Scientist: The target is a DUF1841 domain-containing protein from Myxococcota: MTIKDYDVANPPSPEDWLAMDEGARIEAVREAHERTRSPTGQNAIAHATIHVIVESRLAEGHTAVVSAYDRFRAAGIDRHTTIHALASVVTRHIMAVLEQQAAFDQDAADRDFETLDPAAFRRKR

The starting nanobody, numbered sequentially, is: QVKLEESGGGLVQAGGSLRLSCAASGSTSRILSMGWFRQAPGKEREFVADIRLDEGNTYYADSVKGRFTIYRDNYKNTVYLQMNSLKPEDTAVYYCNAFELASLRSYWGQGTQVTVSS

Colleague: All structures and binding outcomes here come from a model, and none is measured.

Scientist: The first round changes the binder's Arg52 to Ser, Phe99 to Ile and Ser106 to Arg. What happens?

Colleague: Predicted binding is sharply reduced, and the model cannot place the binder reliably. Arg52 in CDR2 normally rests on target Leu98 and hydrogen-bonds to its backbone, while Phe99 in CDR3 covers target Ile94 and Val97. Shrinking them may remove that support, though Arg106 could also contribute. The starting design remains the parent.

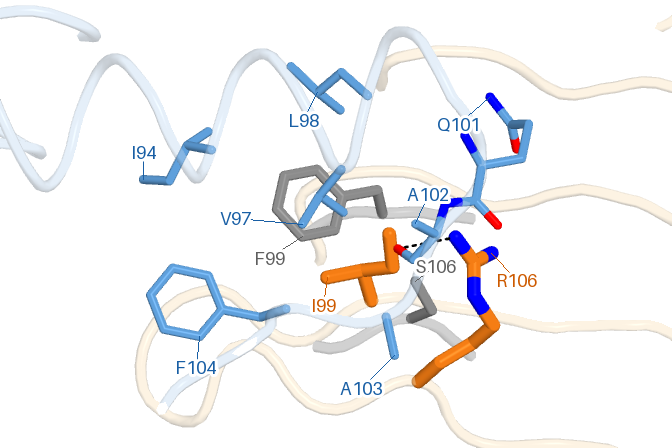
Phe99 to Ile and Ser106 to Arg near target Ile94, Val97 and Ala103, with old side chains gray, new ones orange and target residues blue. The close-ups each come from a single predicted structure, whose polar contacts are dashed; the text goes by what most predictions agree on, which may be fewer bonds.

Scientist: What about Ser33 to Val with Ala102 to Leu?

Colleague: The modelled interface improves, and this becomes the parent. Both original side chains only graze the target. Now Val33 in CDR1 packs against target Leu98, and Leu102 in CDR3 against target Glu22. Larger nonpolar groups plausibly fill spare room, although their contributions can't be separated.

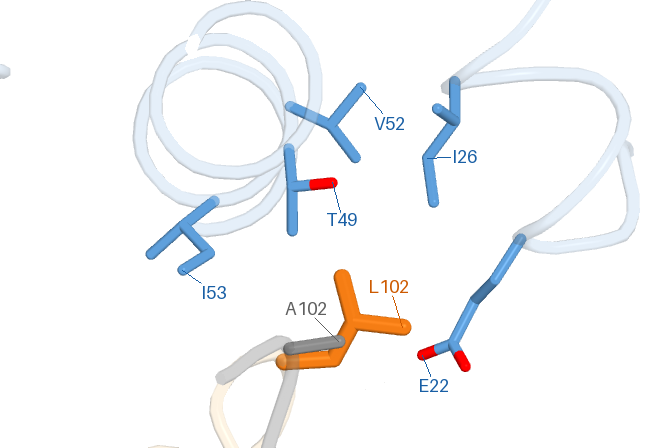
Ala102 to Leu beside target Glu22, Ile26 and Ile53.

Scientist: Next come Val33 to Thr, Phe99 to Trp and Ser103 to Gly.

Colleague: Predicted binding is essentially unchanged, so the parent stays. Thr33 loosens its hold on target Leu98, but Trp99 reaches that residue while keeping the phenylalanine's contacts. The Gly103 backbone hydrogen-bonds to target Arg57. Gains and losses may cancel.

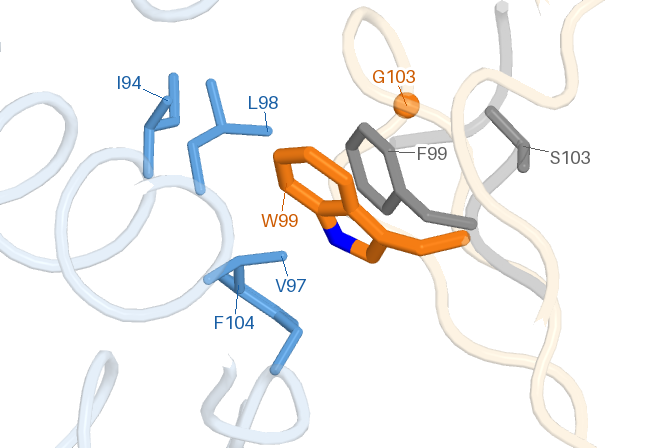
Phe99 to Trp and Ser103 to Gly, with the old binder laid onto the new pose and target Ile94, Val97, Leu98 and Phe104 drawn.

Scientist: And Val33 to Tyr, Phe99 to Trp and Leu101 to Tyr?

Colleague: That variant is far less likely to bind, by the model, which finds no dependable pose. Trp99 is tolerated in the previous round, so suspicion falls on the tyrosines or the combined bulk. The parent's Leu101 sits against target Thr49, Ile53 and Ile94, where a large ring may not fit.

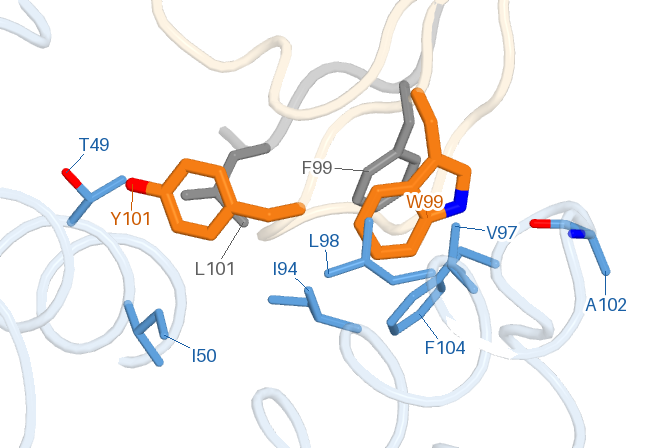
Leu101 to Tyr and Phe99 to Trp, laid onto the parent's pose near target Thr49, Ile94 and Val97.

Scientist: What does Asp50 to Glu do alone?

Colleague: The modelled interface deteriorates. Asp50 in CDR2 only brushes target Gln101, and the longer glutamate brushes target Leu98 too. It may bring charge too near a nonpolar surface, but such faint contacts explain little.

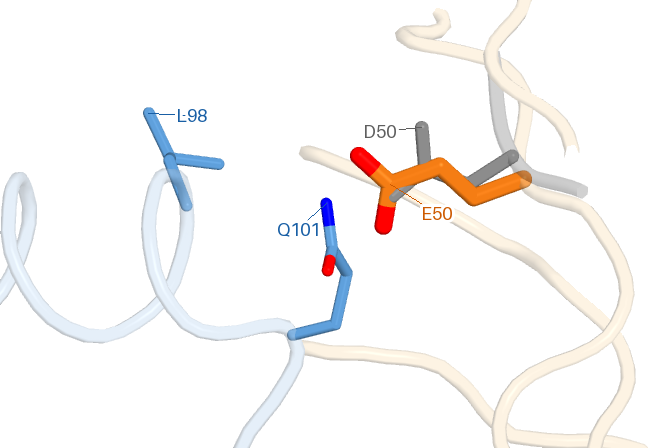
Asp50 to Glu near target Leu98 and Gln101.

Scientist: How about Leu102 to Glu?

Colleague: Predicted binding drops steeply, with no trustworthy pose. The leucine lies against target Glu22, so the substitution would replace nonpolar packing with one negative charge beside another. Repulsion is a reasonable inference.

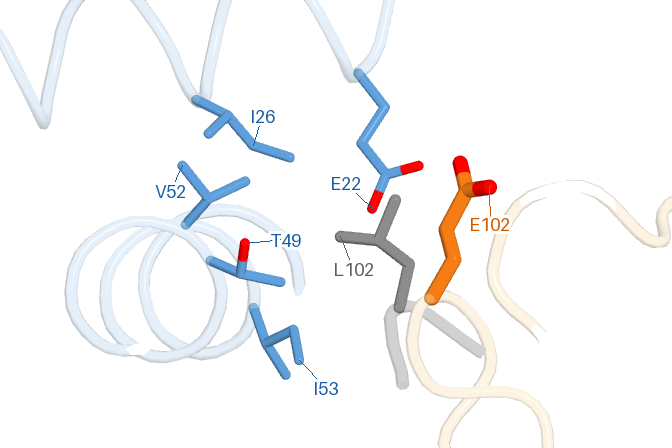
Leu102 to Glu near target Glu22 and Ile26.

Scientist: And Leu101 to Ile?

Colleague: Predicted binding holds about level, and we keep leucine. Isoleucine still packs on target Thr49 and Ile94, though no longer on Ile53. This site seems to accept either shape of a medium aliphatic side chain.

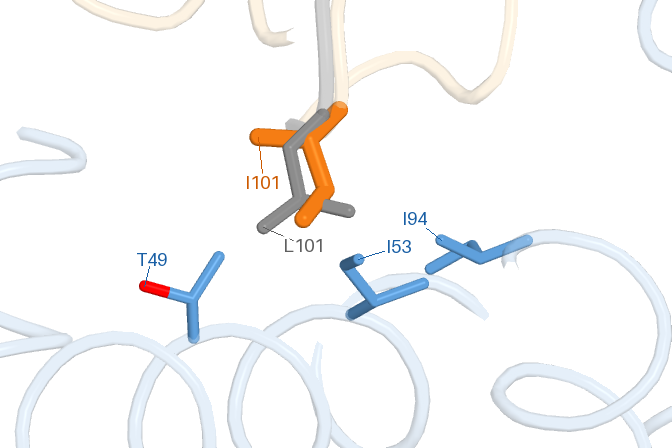
Leu101 to Ile among target Thr49, Ile53 and Ile94.

Scientist: Suppose we pair Arg30 to Ser with Ser106 to Asp.

Colleague: The modelled interface deteriorates greatly. Arg30 in CDR1 just grazes target Ile26, and serine makes no lasting contact. Asp106 keeps the packing on target Ala103 and adds a hydrogen bond to the target's Phe104 backbone, yet binder Phe99 loses target Ile94. These shifts don't readily explain so large a decline.

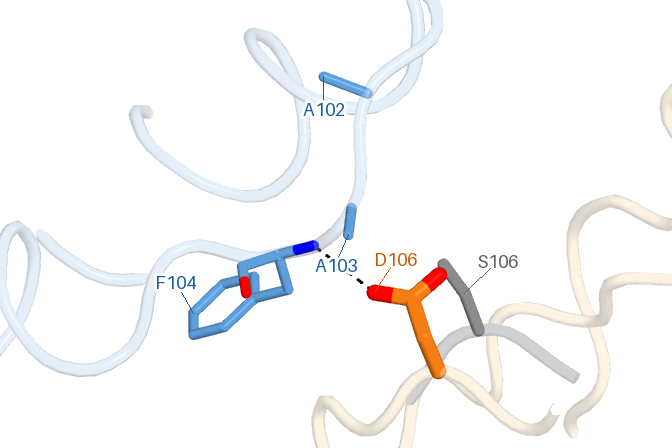
Ser106 to Asp beside target Ala102, Ala103 and Phe104.

Scientist: What if the only substitution is Phe99 to Tyr?

Colleague: By the model, binding becomes much less likely, and no convincing pose emerges. The parent's ring sits against target Ile94, Val97 and Phe104. Since tryptophan can be accommodated, size alone is an unlikely cause. The hydroxyl may end up in a nonpolar spot without a hydrogen-bond partner.

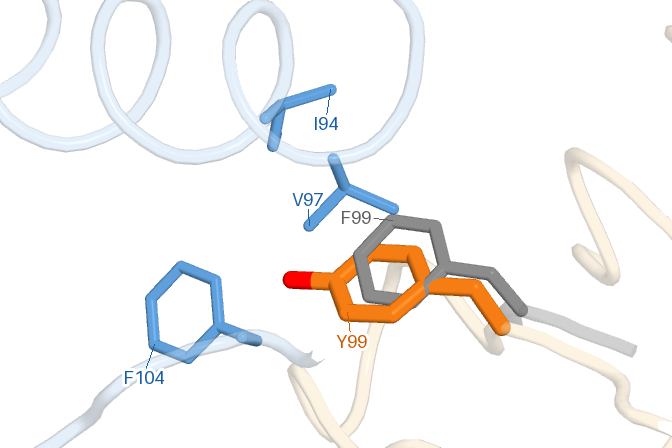
Phe99 to Tyr near target Ile94, Val97 and Phe104.

Scientist: Now take the binder's Leu104 to Trp.

Colleague: Predicted binding is greatly improved, making this the new parent. The CDR3 leucine already contacts target Ile53, Val90, Ile94 and Phe104. Tryptophan keeps those and extends to Arg57 and His93, suggesting its broad ring fills a hollow that leucine only partly occupies.

Elsewhere, binder Arg30 gains a salt bridge with target Glu22. Binder Arg52 loses its hydrogen bond, Phe99 leaves target Ile94 and Leu101 leaves target Thr49, but those losses appear to be outweighed.

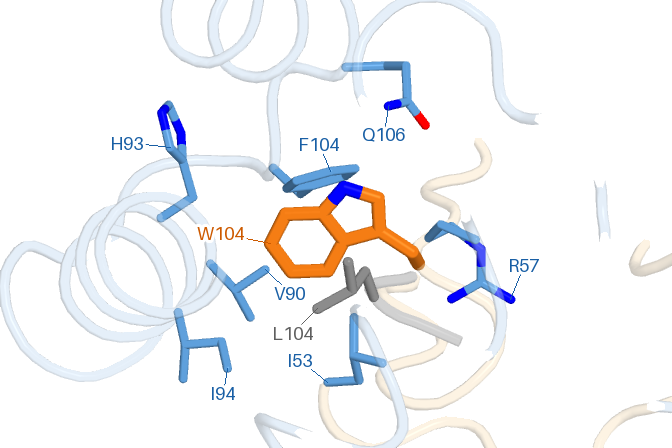
Leu104 to Trp among target Ile53, Arg57, Val90, His93, Ile94 and Phe104.

Scientist: On that parent, what about Phe99 to Tyr with Leu101 to Met?

Colleague: There is a large fall in predicted binding, and the pose becomes uncertain. The parent's Phe99 rests on target Val97 and Phe104, and its Leu101 on target Ile53 and Ile94. Given its earlier result alone, Tyr99 could account for this, leaving methionine's effect unknown.

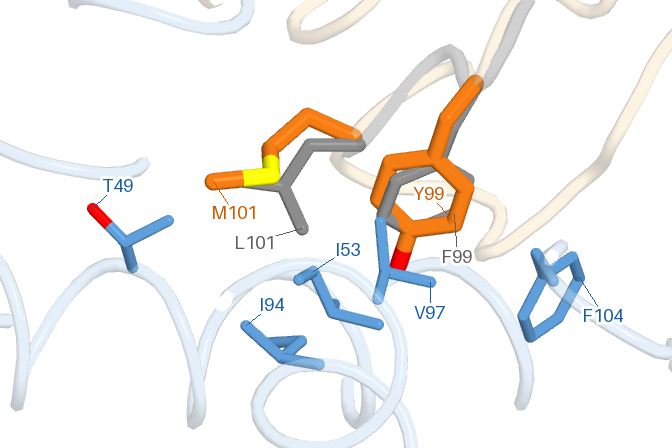
Phe99 to Tyr and Leu101 to Met, laid onto the parent's pose near target Ile53, Ile94, Val97 and Phe104.

Scientist: And Leu32 to Ile, Phe99 to Asn and Trp104 to Tyr?

Colleague: The modelled interface deteriorates badly, and the binder shifts position. Ile32 in CDR1 now meets target Phe104, and Asn99 hydrogen-bonds to that residue's backbone. But Tyr104 gives up target Ile53, Arg57 and Ile94 while reaching Ala109. The new contacts probably cannot replace the lost nonpolar packing, though no single substitution can be blamed.

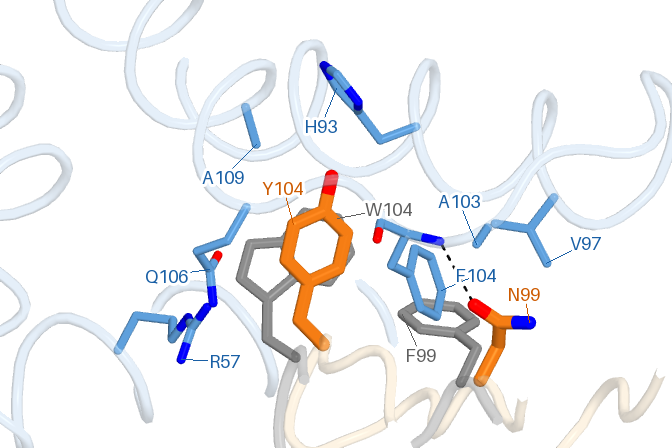
Trp104 to Tyr and Phe99 to Asn near target Arg57, His93, Val97, Phe104 and Ala109.

Scientist: What about Leu32 to Ile, Trp104 to Asn and Ser106 to His?

Colleague: This design is much less likely to bind, by the model, and has no settled pose. A small polar asparagine would leave much of the tryptophan's hollow empty. That is my main suspect, but His106 might also crowd target Phe104, against which the parent's serine sits.

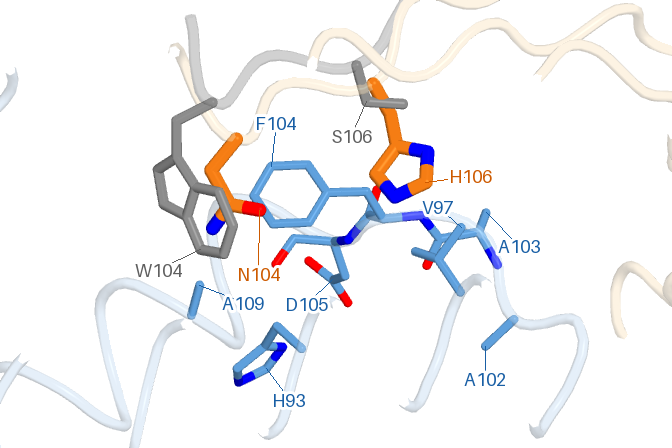
Trp104 to Asn and Ser106 to His, laid onto the parent's pose near target His93, Val97 and Phe104.

Scientist: How does Asn97 to Leu fare?

Colleague: Predicted binding is heavily reduced, with no credible placement. Asn97 makes only glancing contact with target Ala103, so its contacts don't explain this. Sitting at the base of CDR3, it may help shape the loop.

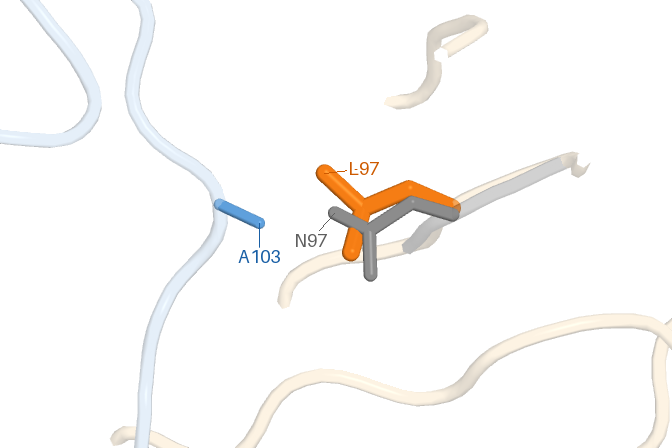
Asn97 to Leu, laid onto the parent's pose beside target Ala103.

Scientist: Next are Tyr59 to Asp and Ser103 to Thr.

Colleague: Predicted binding is reduced. Asp59 in CDR2 keeps the tyrosine's contact with target Gln101 and adds a hydrogen bond, while the Thr103 backbone bonds to target Arg57. However, binder Arg30 loses its salt bridge and packing with target Glu22, which may cost more than the new bonds provide.

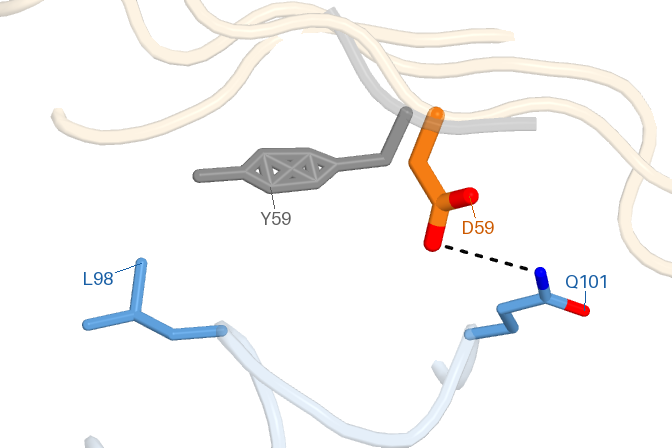
Tyr59 to Asp near target Leu98 and Gln101.

Scientist: And Ser103 to Thr by itself?

Colleague: Predicted binding is about the same, so the parent stands. Both side chains merely skim target Glu22 and Arg57. That points to Asp59, alone or in combination, as the previous round's problem.

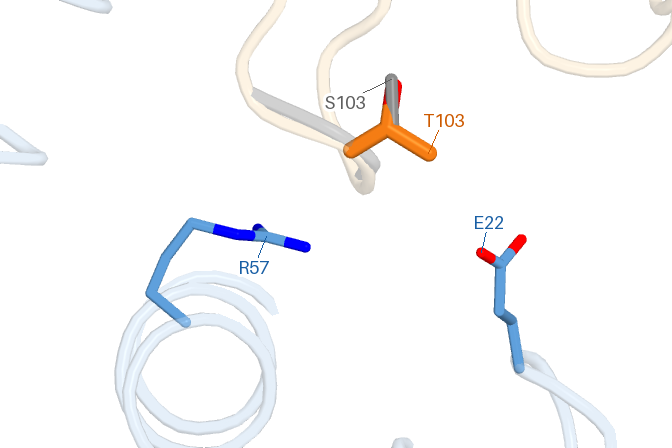
Ser103 to Thr near target Glu22 and Arg57.

Scientist: What happens with Arg30 to Ser, Asp54 to Ala and Ser103 to Lys?

Colleague: The design is more likely to bind, by the model, and becomes the parent. Ser30 gives up the salt bridge to target Glu22, but Lys103 packs against that glutamate and forms its own. Binder Arg52 also regains its hydrogen bond to the target's Leu98 backbone. Position 54 in CDR2 has no stable contact either way. CDR3 may be a better place for the positive charge, though lysine's effect isn't isolated.

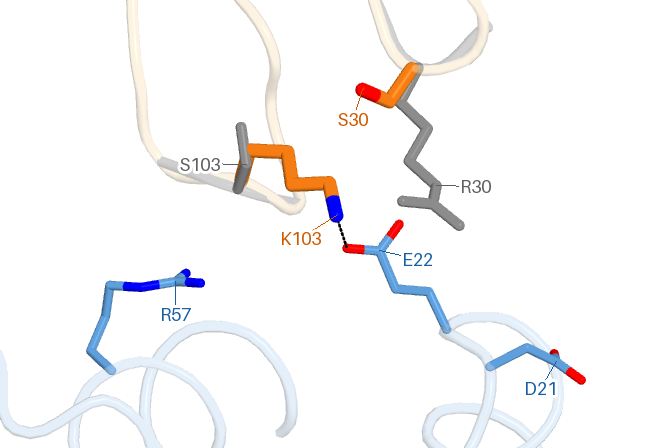
Ser103 to Lys and Arg30 to Ser near target Asp21, Glu22 and Arg57.

Scientist: And Arg52 to His with Phe99 to Val?

Colleague: Predicted binding is severely reduced, and the model settles on no pose. Histidine may be too short to reach the target's Leu98 backbone, and valine would cover less of target Val97 and Phe104. As in the first round, positions 52 and 99 change together, so either could be responsible.

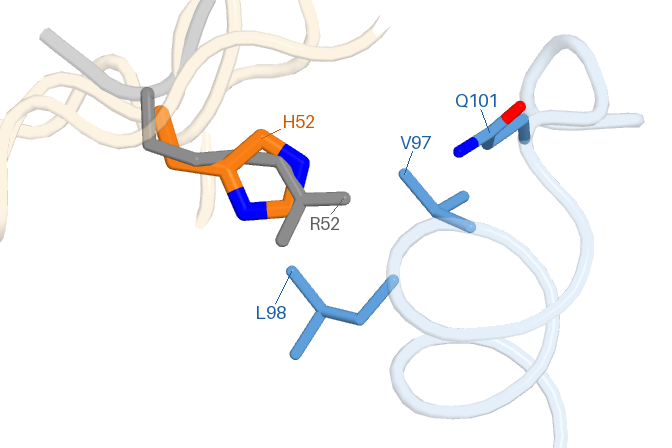
Arg52 to His near target Val97, Leu98 and Gln101.

Scientist: Which design comes out best overall?

Colleague: The one carrying Arg30 to Ser, Ser33 to Val, Asp54 to Ala, Ala102 to Leu, Ser103 to Lys and Leu104 to Trp. Its predicted binding is greatly improved over the start, and its interface is modelled with confidence.

Its sequence is: QVKLEESGGGLVQAGGSLRLSCAASGSTSSILVMGWFRQAPGKEREFVADIRLAEGNTYYADSVKGRFTIYRDNYKNTVYLQMNSLKPEDTAVYYCNAFELLKWRSYWGQGTQVTVSS

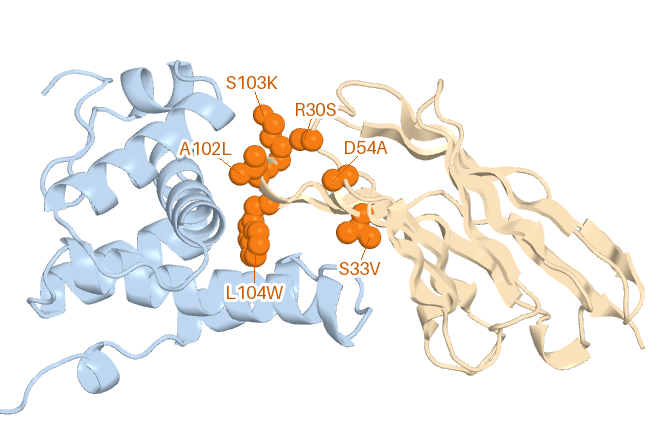
The whole final complex, with the target pale blue, the binder pale orange and side chains that differ from the start as orange spheres.

Scientist: So what does this target want from a binder?

Colleague: The predictions favor a largely nonpolar CDR3 laid against the target's helices. The clearest gain is binder Trp104, whose large ring sits among target Ile53, Arg57, Val90, His93, Ile94 and Phe104. Beside it, they favor phenylalanine at binder position 99 against target Val97 and Phe104, and leucine or isoleucine at 101 against target Ile94.

Around target Glu22, the preferred binder has Leu102 for packing and Lys103 for a salt bridge. Binder Arg52 and Ser106 hydrogen-bond to the backbones of target Leu98 and Phe104, respectively, while framework aromatics Phe37, Phe47 and Trp108 support the target loop from Gln101 to Ala103.

The predictions argue against glutamate at binder position 50 or 102, tyrosine at 99 and leucine at 97. Combinations that shrink binder residues 52, 99 or 104 also fare poorly, and an added hydrogen bond is no guarantee of better modelled binding when packing is lost elsewhere.